Student: How can a small protein grip a surface that mixes exposed strand backbone, greasy side chains and charged lysines? That is the problem posed by our target, a DUF6705 family protein from Aquimarina agarivorans.

The target sequence is: MRDIFFILFLSFIYCGCATQSTIVVEKKHEYIDNPRKGLDDDGVTRIIDRNNVLNQYEGTWKGQLNGISYNLFFKKITKTYDGLTQDLLILKYHIKNAQTNITIDNTLNLPDDSVYVPWIGYLDDKDFYQLSFNGGQNKCGISGRLFISVLNNKMGITMLQVPGFFTYSKQL

The starting minibinder is: MSRLRVRAEPPGPWRLGEDDEESSQDVEIQLVDDDDRVVARYPIEIRAGGTLNLRLRHDGQVVDATLSVMVFDRE

In silico complex, binder last:
Amino acid sequence: MRDIFFILFLSFIYCGCATQSTIVVEKKHEYIDNPRKGLDDDGVTRIIDRNNVLNQYEGTWKGQLNGISYNLFFKKITKTYDGLTQDLLILKYHIKNAQTNITIDNTLNLPDDSVYVPWIGYLDDKDFYQLSFNGGQNKCGISGRLFISVLNNKMGITMLQVPGFFTYSKQL
Amino acid sequence: MSRLRVRAEPPGPWRLGEDDEESSQDVEIQLVDDDDRVVARYPIEIRAGGTLNLRLRHDGQVVDATLSVMVFDRE
């Protein structure tokens, strides 16, 4: 009788820790921001954009900073990596000198799975999409993080570049 | 020894006025340790289309970072 209650209690505890095979992209930050919370531990194999919150970032965006012209292309894809299937954004870009039109880097025609196409990102707890990048085709040691928001057909991007004395190595 | 990181609060993107190039925002630049504790704070004012090159010193450590704020139009 006591062993039966113990078995039932353990069963309730195990069921109460519900295994989630699927979470929404809005919840991914709970795992990224807490290194002691594991997707594997919770049984998560899928992260989906059920509410289409990533759709607002998609398409082509144009801007200019310090004489550099940026043409950014965001695309929502479904990617499977290391047993996890997830909806996420990839970034392709064309960066050029705004006065001379000379291309600095152009990834628009690369395959979606190219190593030069950033894909590691998540929607944070402040509704900014964070995207990590590790240099371009022509650059070594350039890495950083983009913080992305969209409002009224404008996209704001804050870029935090990690240590190094040269941004994009060429500086142009 | 903790590795210091640079963080901005608010983290951005800073939603400065869309049609007002004189728009600015108060931002706190923070040095954080490996436990996400803020160990130093630097209040600044930043404008849309700005770039800030940071070299911060704390307890004999030097942290370099570049912070850029860009605004893009949908094509």
């Amino acid at each position: 009788m006591r062993d039966i209650f113990f078995i039932l209690f353990l069963s309730f505890i195990y069921c109460g820790c519900a295994t989630q095979s699927t979470i929404v992209v809005e919840k991914k930050h709970e795992y990224i921001d807490n290194p002691r919370k594991g997707l594997d531990d919770d049984g998560v194999t899928r992260i989906i954009d059920r509410n289409n919150v990533l759709n607002q970032y998609e398409g082509t965006w144009k801007g200019q900073l310090n004489g550099i012209s940026y043409n950014l292309f965001f695309k929502k894809i479904t990617k499977t990596y290391d047993g996890l299937t997830q909806d996420l954004l990839i970034l392709k870009y064309h960066i050029k000198n705004a006065q001379t039109n000379i291309t600095i880097d152009n990834t628009l025609n690369l395959p979606d799975d190219s190593v030069y196409v950033p894909w590691i990102g998540y929607l944070d707890d402040k509704d900014f999409y964070q995207l990590s990048f590790n240099g371009g085709q022509n650059k070594c040691g350039i890495s950083g993080r983009l913080f992305i928001s969209v409002l009224n057909n404008k996209m704001g991007i804050t870029m935090l570049q990690v240590p190094g004395f040269f941004t994009y190595s060429k500086q142009l | 020894m903790s590795r210091l990181r640079v963080r901005a609060e608010p983290p951005g993107p800073w939603r400065l006025g869309e049609d007002d190039e004189e728009s600015s925002q108060d931002v706190e630049i923070q040095l954080v340790d490996d436990d996400d504790r803020v160990v130093a704070r630097y209040p600044i004012e930043i404008r849309a289309g700005g770039t800030l090159n940071l070299r911060l010193r704390h307890d004999g450590q030097v942290v370099d970072a570049t912070l850029s704020v860009m605004v893009f139009d949908r094509e």

Tutor: Backbone needs hydrogen-bond partners, and nonpolar surface needs covering. The structures and outcomes we discuss are a model's predictions, plausible but untested by experiment. The binder's fifth strand pairs with the target's backbone at Gln161, Met159, Ile157, Met155 and Asn153, while its end pairs with target Lys62 and Thr60. A binder loop lies over target Phe128 and Phe147. The starting design is the current lead.

Student: What does the binder substitution Phe72Lys do?

Tutor: The modelled interaction gets much weaker. Phe72 sits on the fifth strand, in a pocket formed by target Trp61, Lys62, Gly63, Tyr70, Leu72 and Ile157. With lysine, no reliable binding arrangement emerges, probably because burying a charge in this largely nonpolar spot is costly.

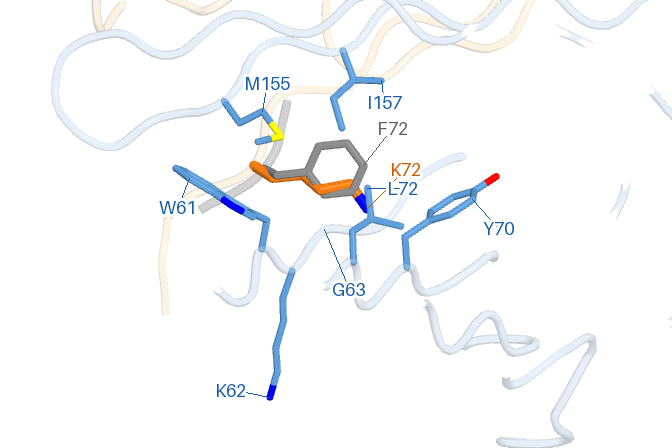
Phe72Lys, with the old side chain gray, the new one orange, and target residues including Trp61, Tyr70 and Ile157 blue. Here and below, any dashes link polar atoms that lie close in one sampled model; some don't hold up in repeat predictions, and the text doesn't count them.

Student: And Phe72Asp with Arg74Ile?

Tutor: Predicted affinity is far lower, and the binder's placement is uncertain. Aspartate brings the opposite charge to the pocket, while isoleucine cannot reproduce arginine's side-chain hydrogen bonds around target Gln56, Glu58 and Asn153. Either could be responsible.

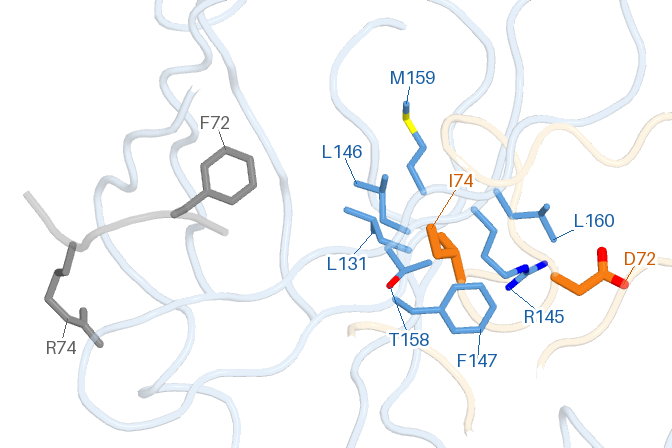
Phe72Asp and Arg74Ile, laid onto the earlier design's pose, with target Phe147, Thr158 and Leu160.

Student: What about Glu18Asp and Asp64Val?

Tutor: The modelled interface improves greatly, and this candidate becomes the current lead. On the fifth strand, Asp64 only grazes target Pro163, whereas valine rests against it, a natural nonpolar match. The shorter loop residue Asp18 mostly withdraws from target Lys154, and binder Ala8 gains contact with target Phe147 and Leu160. Valine is a plausible cause, but neither substitution appears alone.

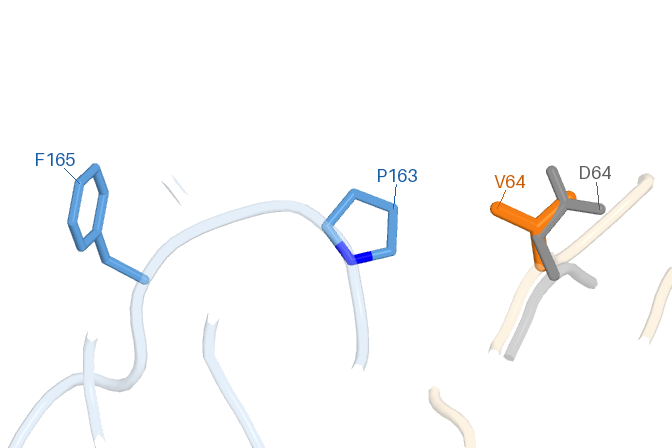
Asp64Val beside target Pro163 and Phe165.

Student: How does Ile29Ala, Phe72Lys, Asp73Pro and Glu75Ile fare?

Tutor: It is expected to be a much weaker binder, with no dependable placement. Lysine at 72 may be explanation enough. The candidate also removes the acids at 73 and 75, which form salt bridges with target Lys154 and Lys62. Binder Ile29 has little contact to lose.

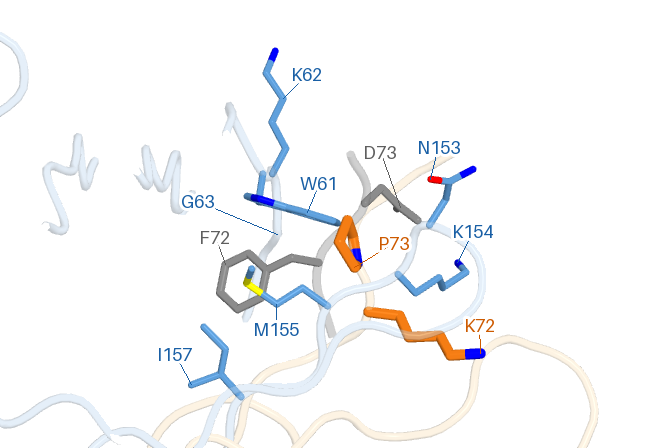
Phe72Lys and Asp73Pro, laid onto the earlier design's pose, with target Trp61, Lys62 and Lys154.

Student: Suppose we combine Pro11Asp, Ser68Tyr, Phe72Asp and Asp73Val.

Tutor: The modelled interface deteriorates sharply, and no trustworthy complex forms. Charge at 72 is again the suspect, although valine also removes the partner for target Lys154. Binder Ser68 pairs through its backbone and Pro11 only brushes the target, so their roles are unclear.

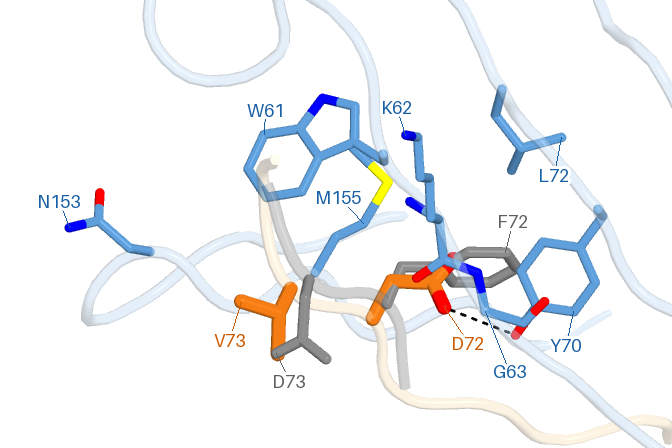
Phe72Asp and Asp73Val with target Trp61, Lys62 and Tyr70.

Student: What happens with Asp18Glu, Met70Ala, Phe72Gly and Asp73Glu?

Tutor: Predicted affinity is much lower. Glycine keeps the backbone bond to target Met155 but leaves the pocket empty. Binder Ala70 still reaches target Leu65 and Tyr70, while Glu73 loses the salt bridge. The binder shifts, and Glu18's new hydrogen bonds to target Ser149 and Gly156 do not compensate. Backbone pairing alone seems insufficient.

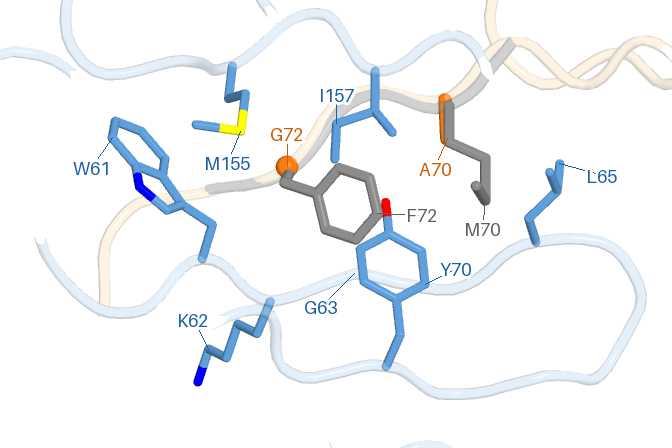
Phe72Gly and Met70Ala with target Trp61, Leu65 and Tyr70.

Student: And Pro11Thr, Gln25Met, Ile29Glu and Phe72Trp?

Tutor: The modelled interaction gets far weaker. Tryptophan keeps the pocket contacts and also leans on target Met155, and binder Met25 adds target Thr158. However, binder Met70 loses target Tyr70, which may signal crowding by the larger ring. Glu29 puts a charge on the binder's second strand without a steady target partner, so the cause remains open.

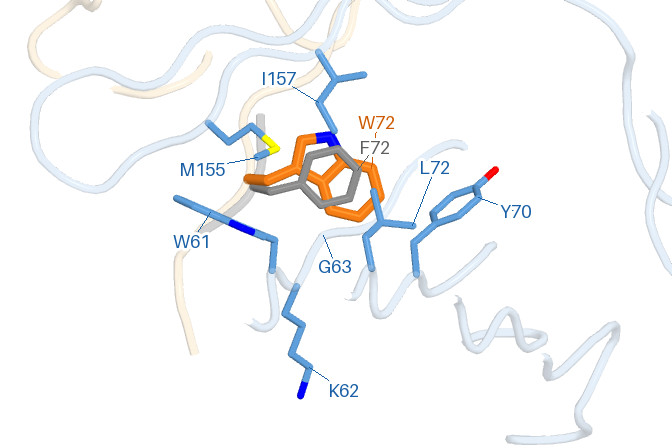
Phe72Trp among target Trp61, Tyr70 and Met155.

Student: What follows from Ala8Tyr, Gly12Tyr, Phe72Tyr and Arg74Val?

Tutor: This candidate is expected to bind far more weakly. Binder Tyr72 matches phenylalanine's contacts, and Tyr8 trades target Leu160 for Thr158. Val74 still touches target Trp61 but loses arginine's hydrogen bonds, and binder Glu75 loses its salt bridge. Those polar losses may matter, as may replacing a flexible loop glycine.

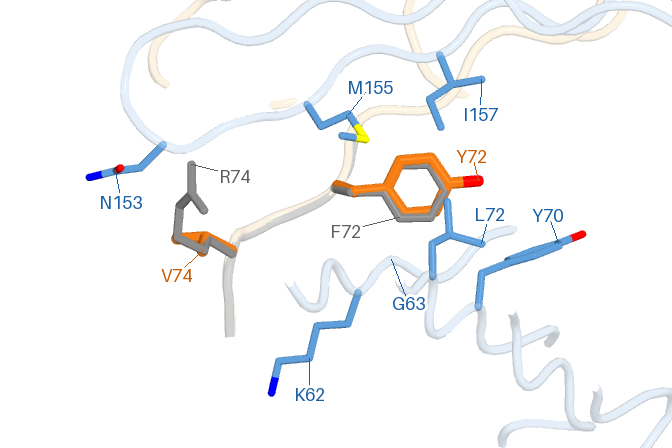
Phe72Tyr and Arg74Val with target Lys62, Tyr70 and Asn153.

Student: How about Pro11Val, Leu16Arg, Asp20Met and Phe72His?

Tutor: Predicted affinity is about the same, and the current lead stays. Histidine, a ring that can remain neutral, preserves the pocket contacts. In the loop, position 16 leaves target Leu151 and position 20 gives up a salt bridge to target Lys154. Those contacts may be dispensable, or offset by binder Arg74 settling closer to target Asn153.

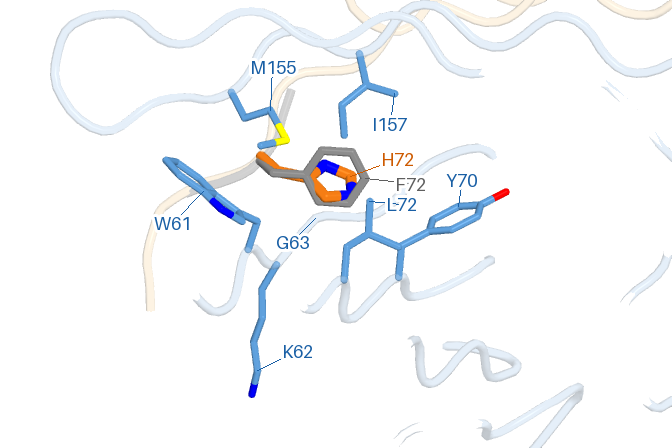
Phe72His among target Trp61, Tyr70 and Ile157.

Student: What does Thr66Leu do alone?

Tutor: The modelled interface deteriorates substantially. Leucine keeps the backbone bond to target Gln161 and adds side-chain contact there. Yet the binder shifts, pulling its Ala8 off target Phe147 and Leu160, and its Pro10 off target Phe128. Threonine's compact, branched side chain favors strands and may help hold the alignment.

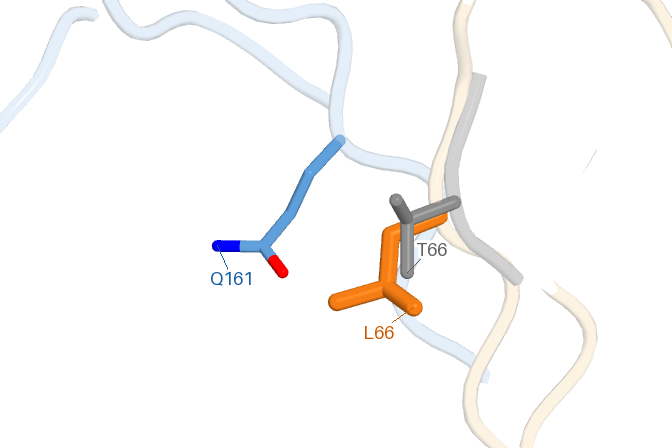
Thr66Leu beside target Gln161.

Student: And Pro10Met?

Tutor: Predicted affinity is higher, making this the current lead. Proline in this loop touches target Phe128 and Phe147; methionine keeps both and reaches Thr158. A longer, flexible nonpolar chain probably covers the aromatic patch more fully, even though binder Ala8 loses target Leu160.

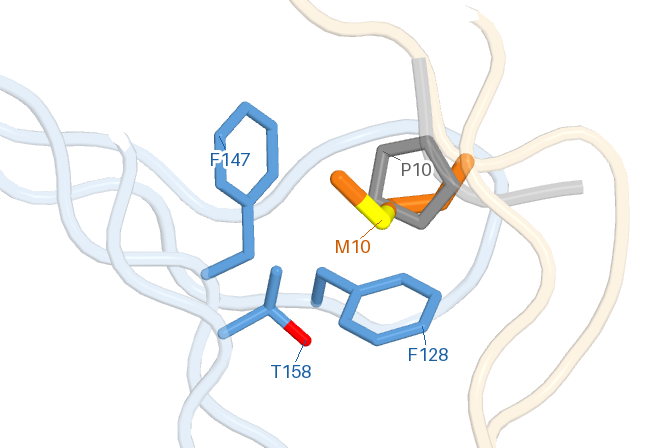
Pro10Met with target Phe128, Phe147 and Thr158.

Student: What comes of Trp14Pro, Glu45His, Val69Phe and Glu75Gln?

Tutor: The modelled interaction gets stronger, and all four carry forward into the current lead. Binder Phe69 spreads across target Gly156, Ile157 and Thr158, where valine meets only Thr158. Pro14 keeps target Phe128 and Ser149 but vacates other surface, including Gly156, perhaps making room for that ring. Binder Gln75 gives up the salt bridge but adds contact with target Trp61, and position 45 has no steady contact either way. No one substitution can claim the gain.

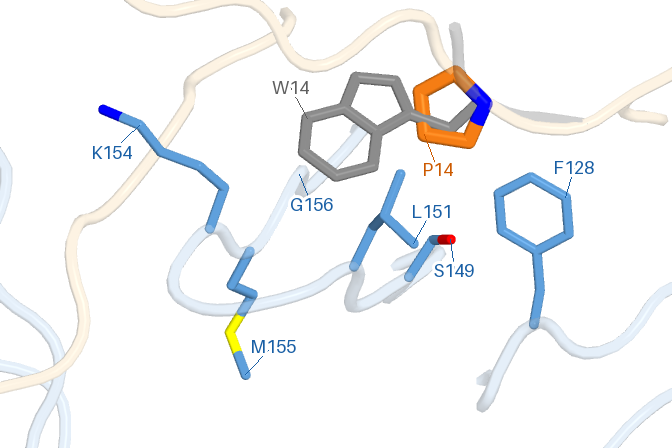
Trp14Pro with target Phe128, Ser149 and Gly156.

Student: What does the model make of Phe72Thr?

Tutor: Predicted affinity is essentially unchanged, so the current lead remains. Threonine loses target Tyr70 and Leu72 but still touches Trp61, Lys62, Gly63 and Ile157. It also adds a hydrogen bond to the backbone of target Met155, which may offset the smaller contact area.

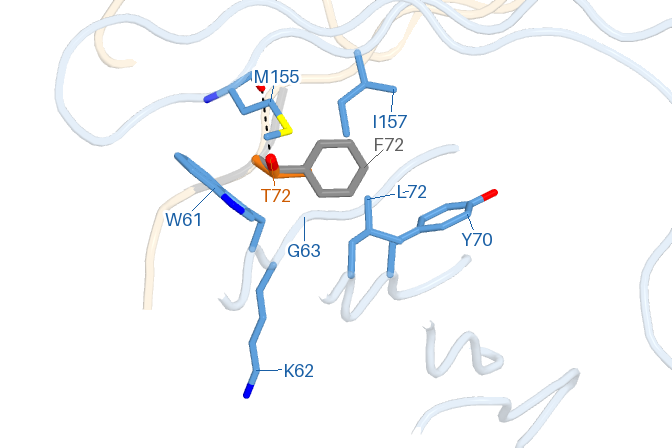
Phe72Thr among target Trp61, Met155 and Ile157.

Student: And Asp18Ser, Ala65Gly, Leu67Tyr and Asp73Pro?

Tutor: The modelled interaction gets much weaker. Binder Pro73 retains a backbone bond to target Lys62 but loses the salt bridge to Lys154. Binder Ser18 keeps its backbone bond, and Tyr67 gains target Leu160. Glycine and proline both suit strands poorly, so they may unsettle the fifth strand, though neither is isolated here.

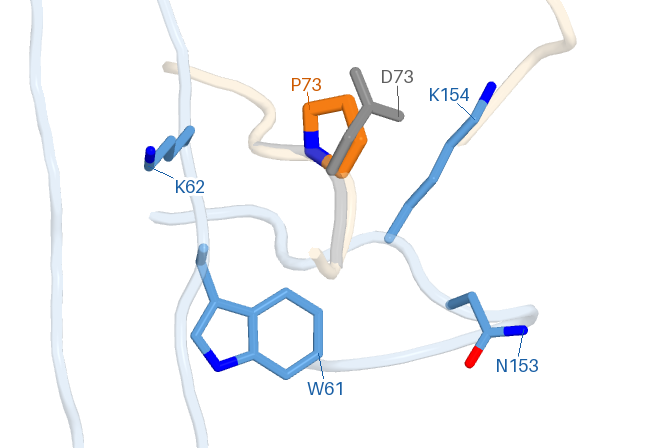
Asp73Pro with target Lys62, Asn153 and Lys154.

Student: What about Phe72Met?

Tutor: The modelled interface holds roughly steady, and the current lead is kept. Methionine reaches the same pocket residues and keeps the backbone bond to target Met155, suggesting that a flexible nonpolar chain can stand in for the ring.

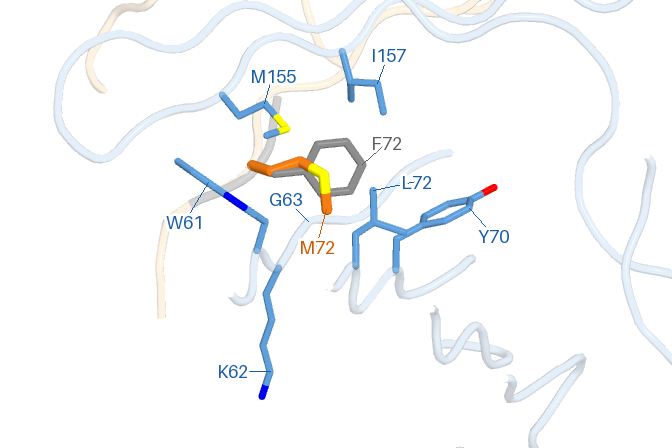
Phe72Met among target Trp61, Tyr70 and Leu72.

Student: Which design comes out best overall?

Tutor: The one carrying Pro10Met, Trp14Pro, Glu18Asp, Glu45His, Asp64Val, Val69Phe and Glu75Gln. It is expected to be a much stronger binder than the starting design, and its interface is modelled with confidence.

Its sequence is: MSRLRVRAEMPGPPRLGDDDEESSQDVEIQLVDDDDRVVARYPIHIRAGGTLNLRLRHDGQVVVATLSFMVFDRQ

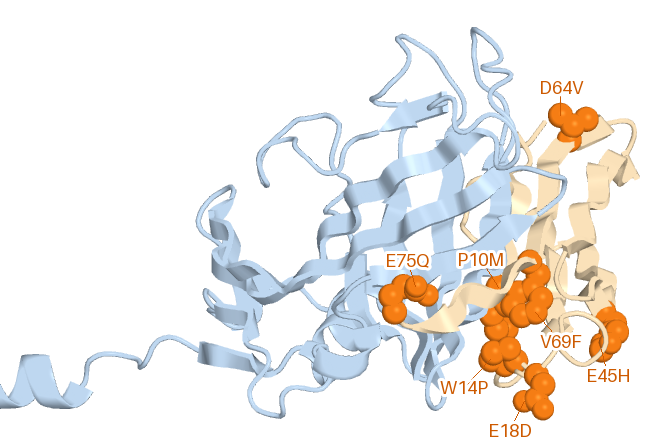
The final complex, with the target pale blue, the binder pale orange, and side chains that differ from the start as orange spheres.

Student: So what does this target want from a binder?

Tutor: The predictions favor an intact pairing strand, with backbone bonds from binder positions 66, 68, 70 and 72 through 75. Position 72 suits an uncharged side chain that occupies the pocket: phenylalanine, methionine and threonine perform similarly, and histidine appears tolerated. Methionine at 10 helps cover target Phe128 and Phe147. Valine at 64 and phenylalanine at 69 fit nearby surfaces, although their support comes from combined substitutions.

They also favor keeping threonine at 66 and, less certainly, aspartate at 73 for target Lys154 and arginine at 74 for its hydrogen bonds. They argue against charge at 72 and leucine at 66 and, more tentatively, against glycine or proline in the pairing strand.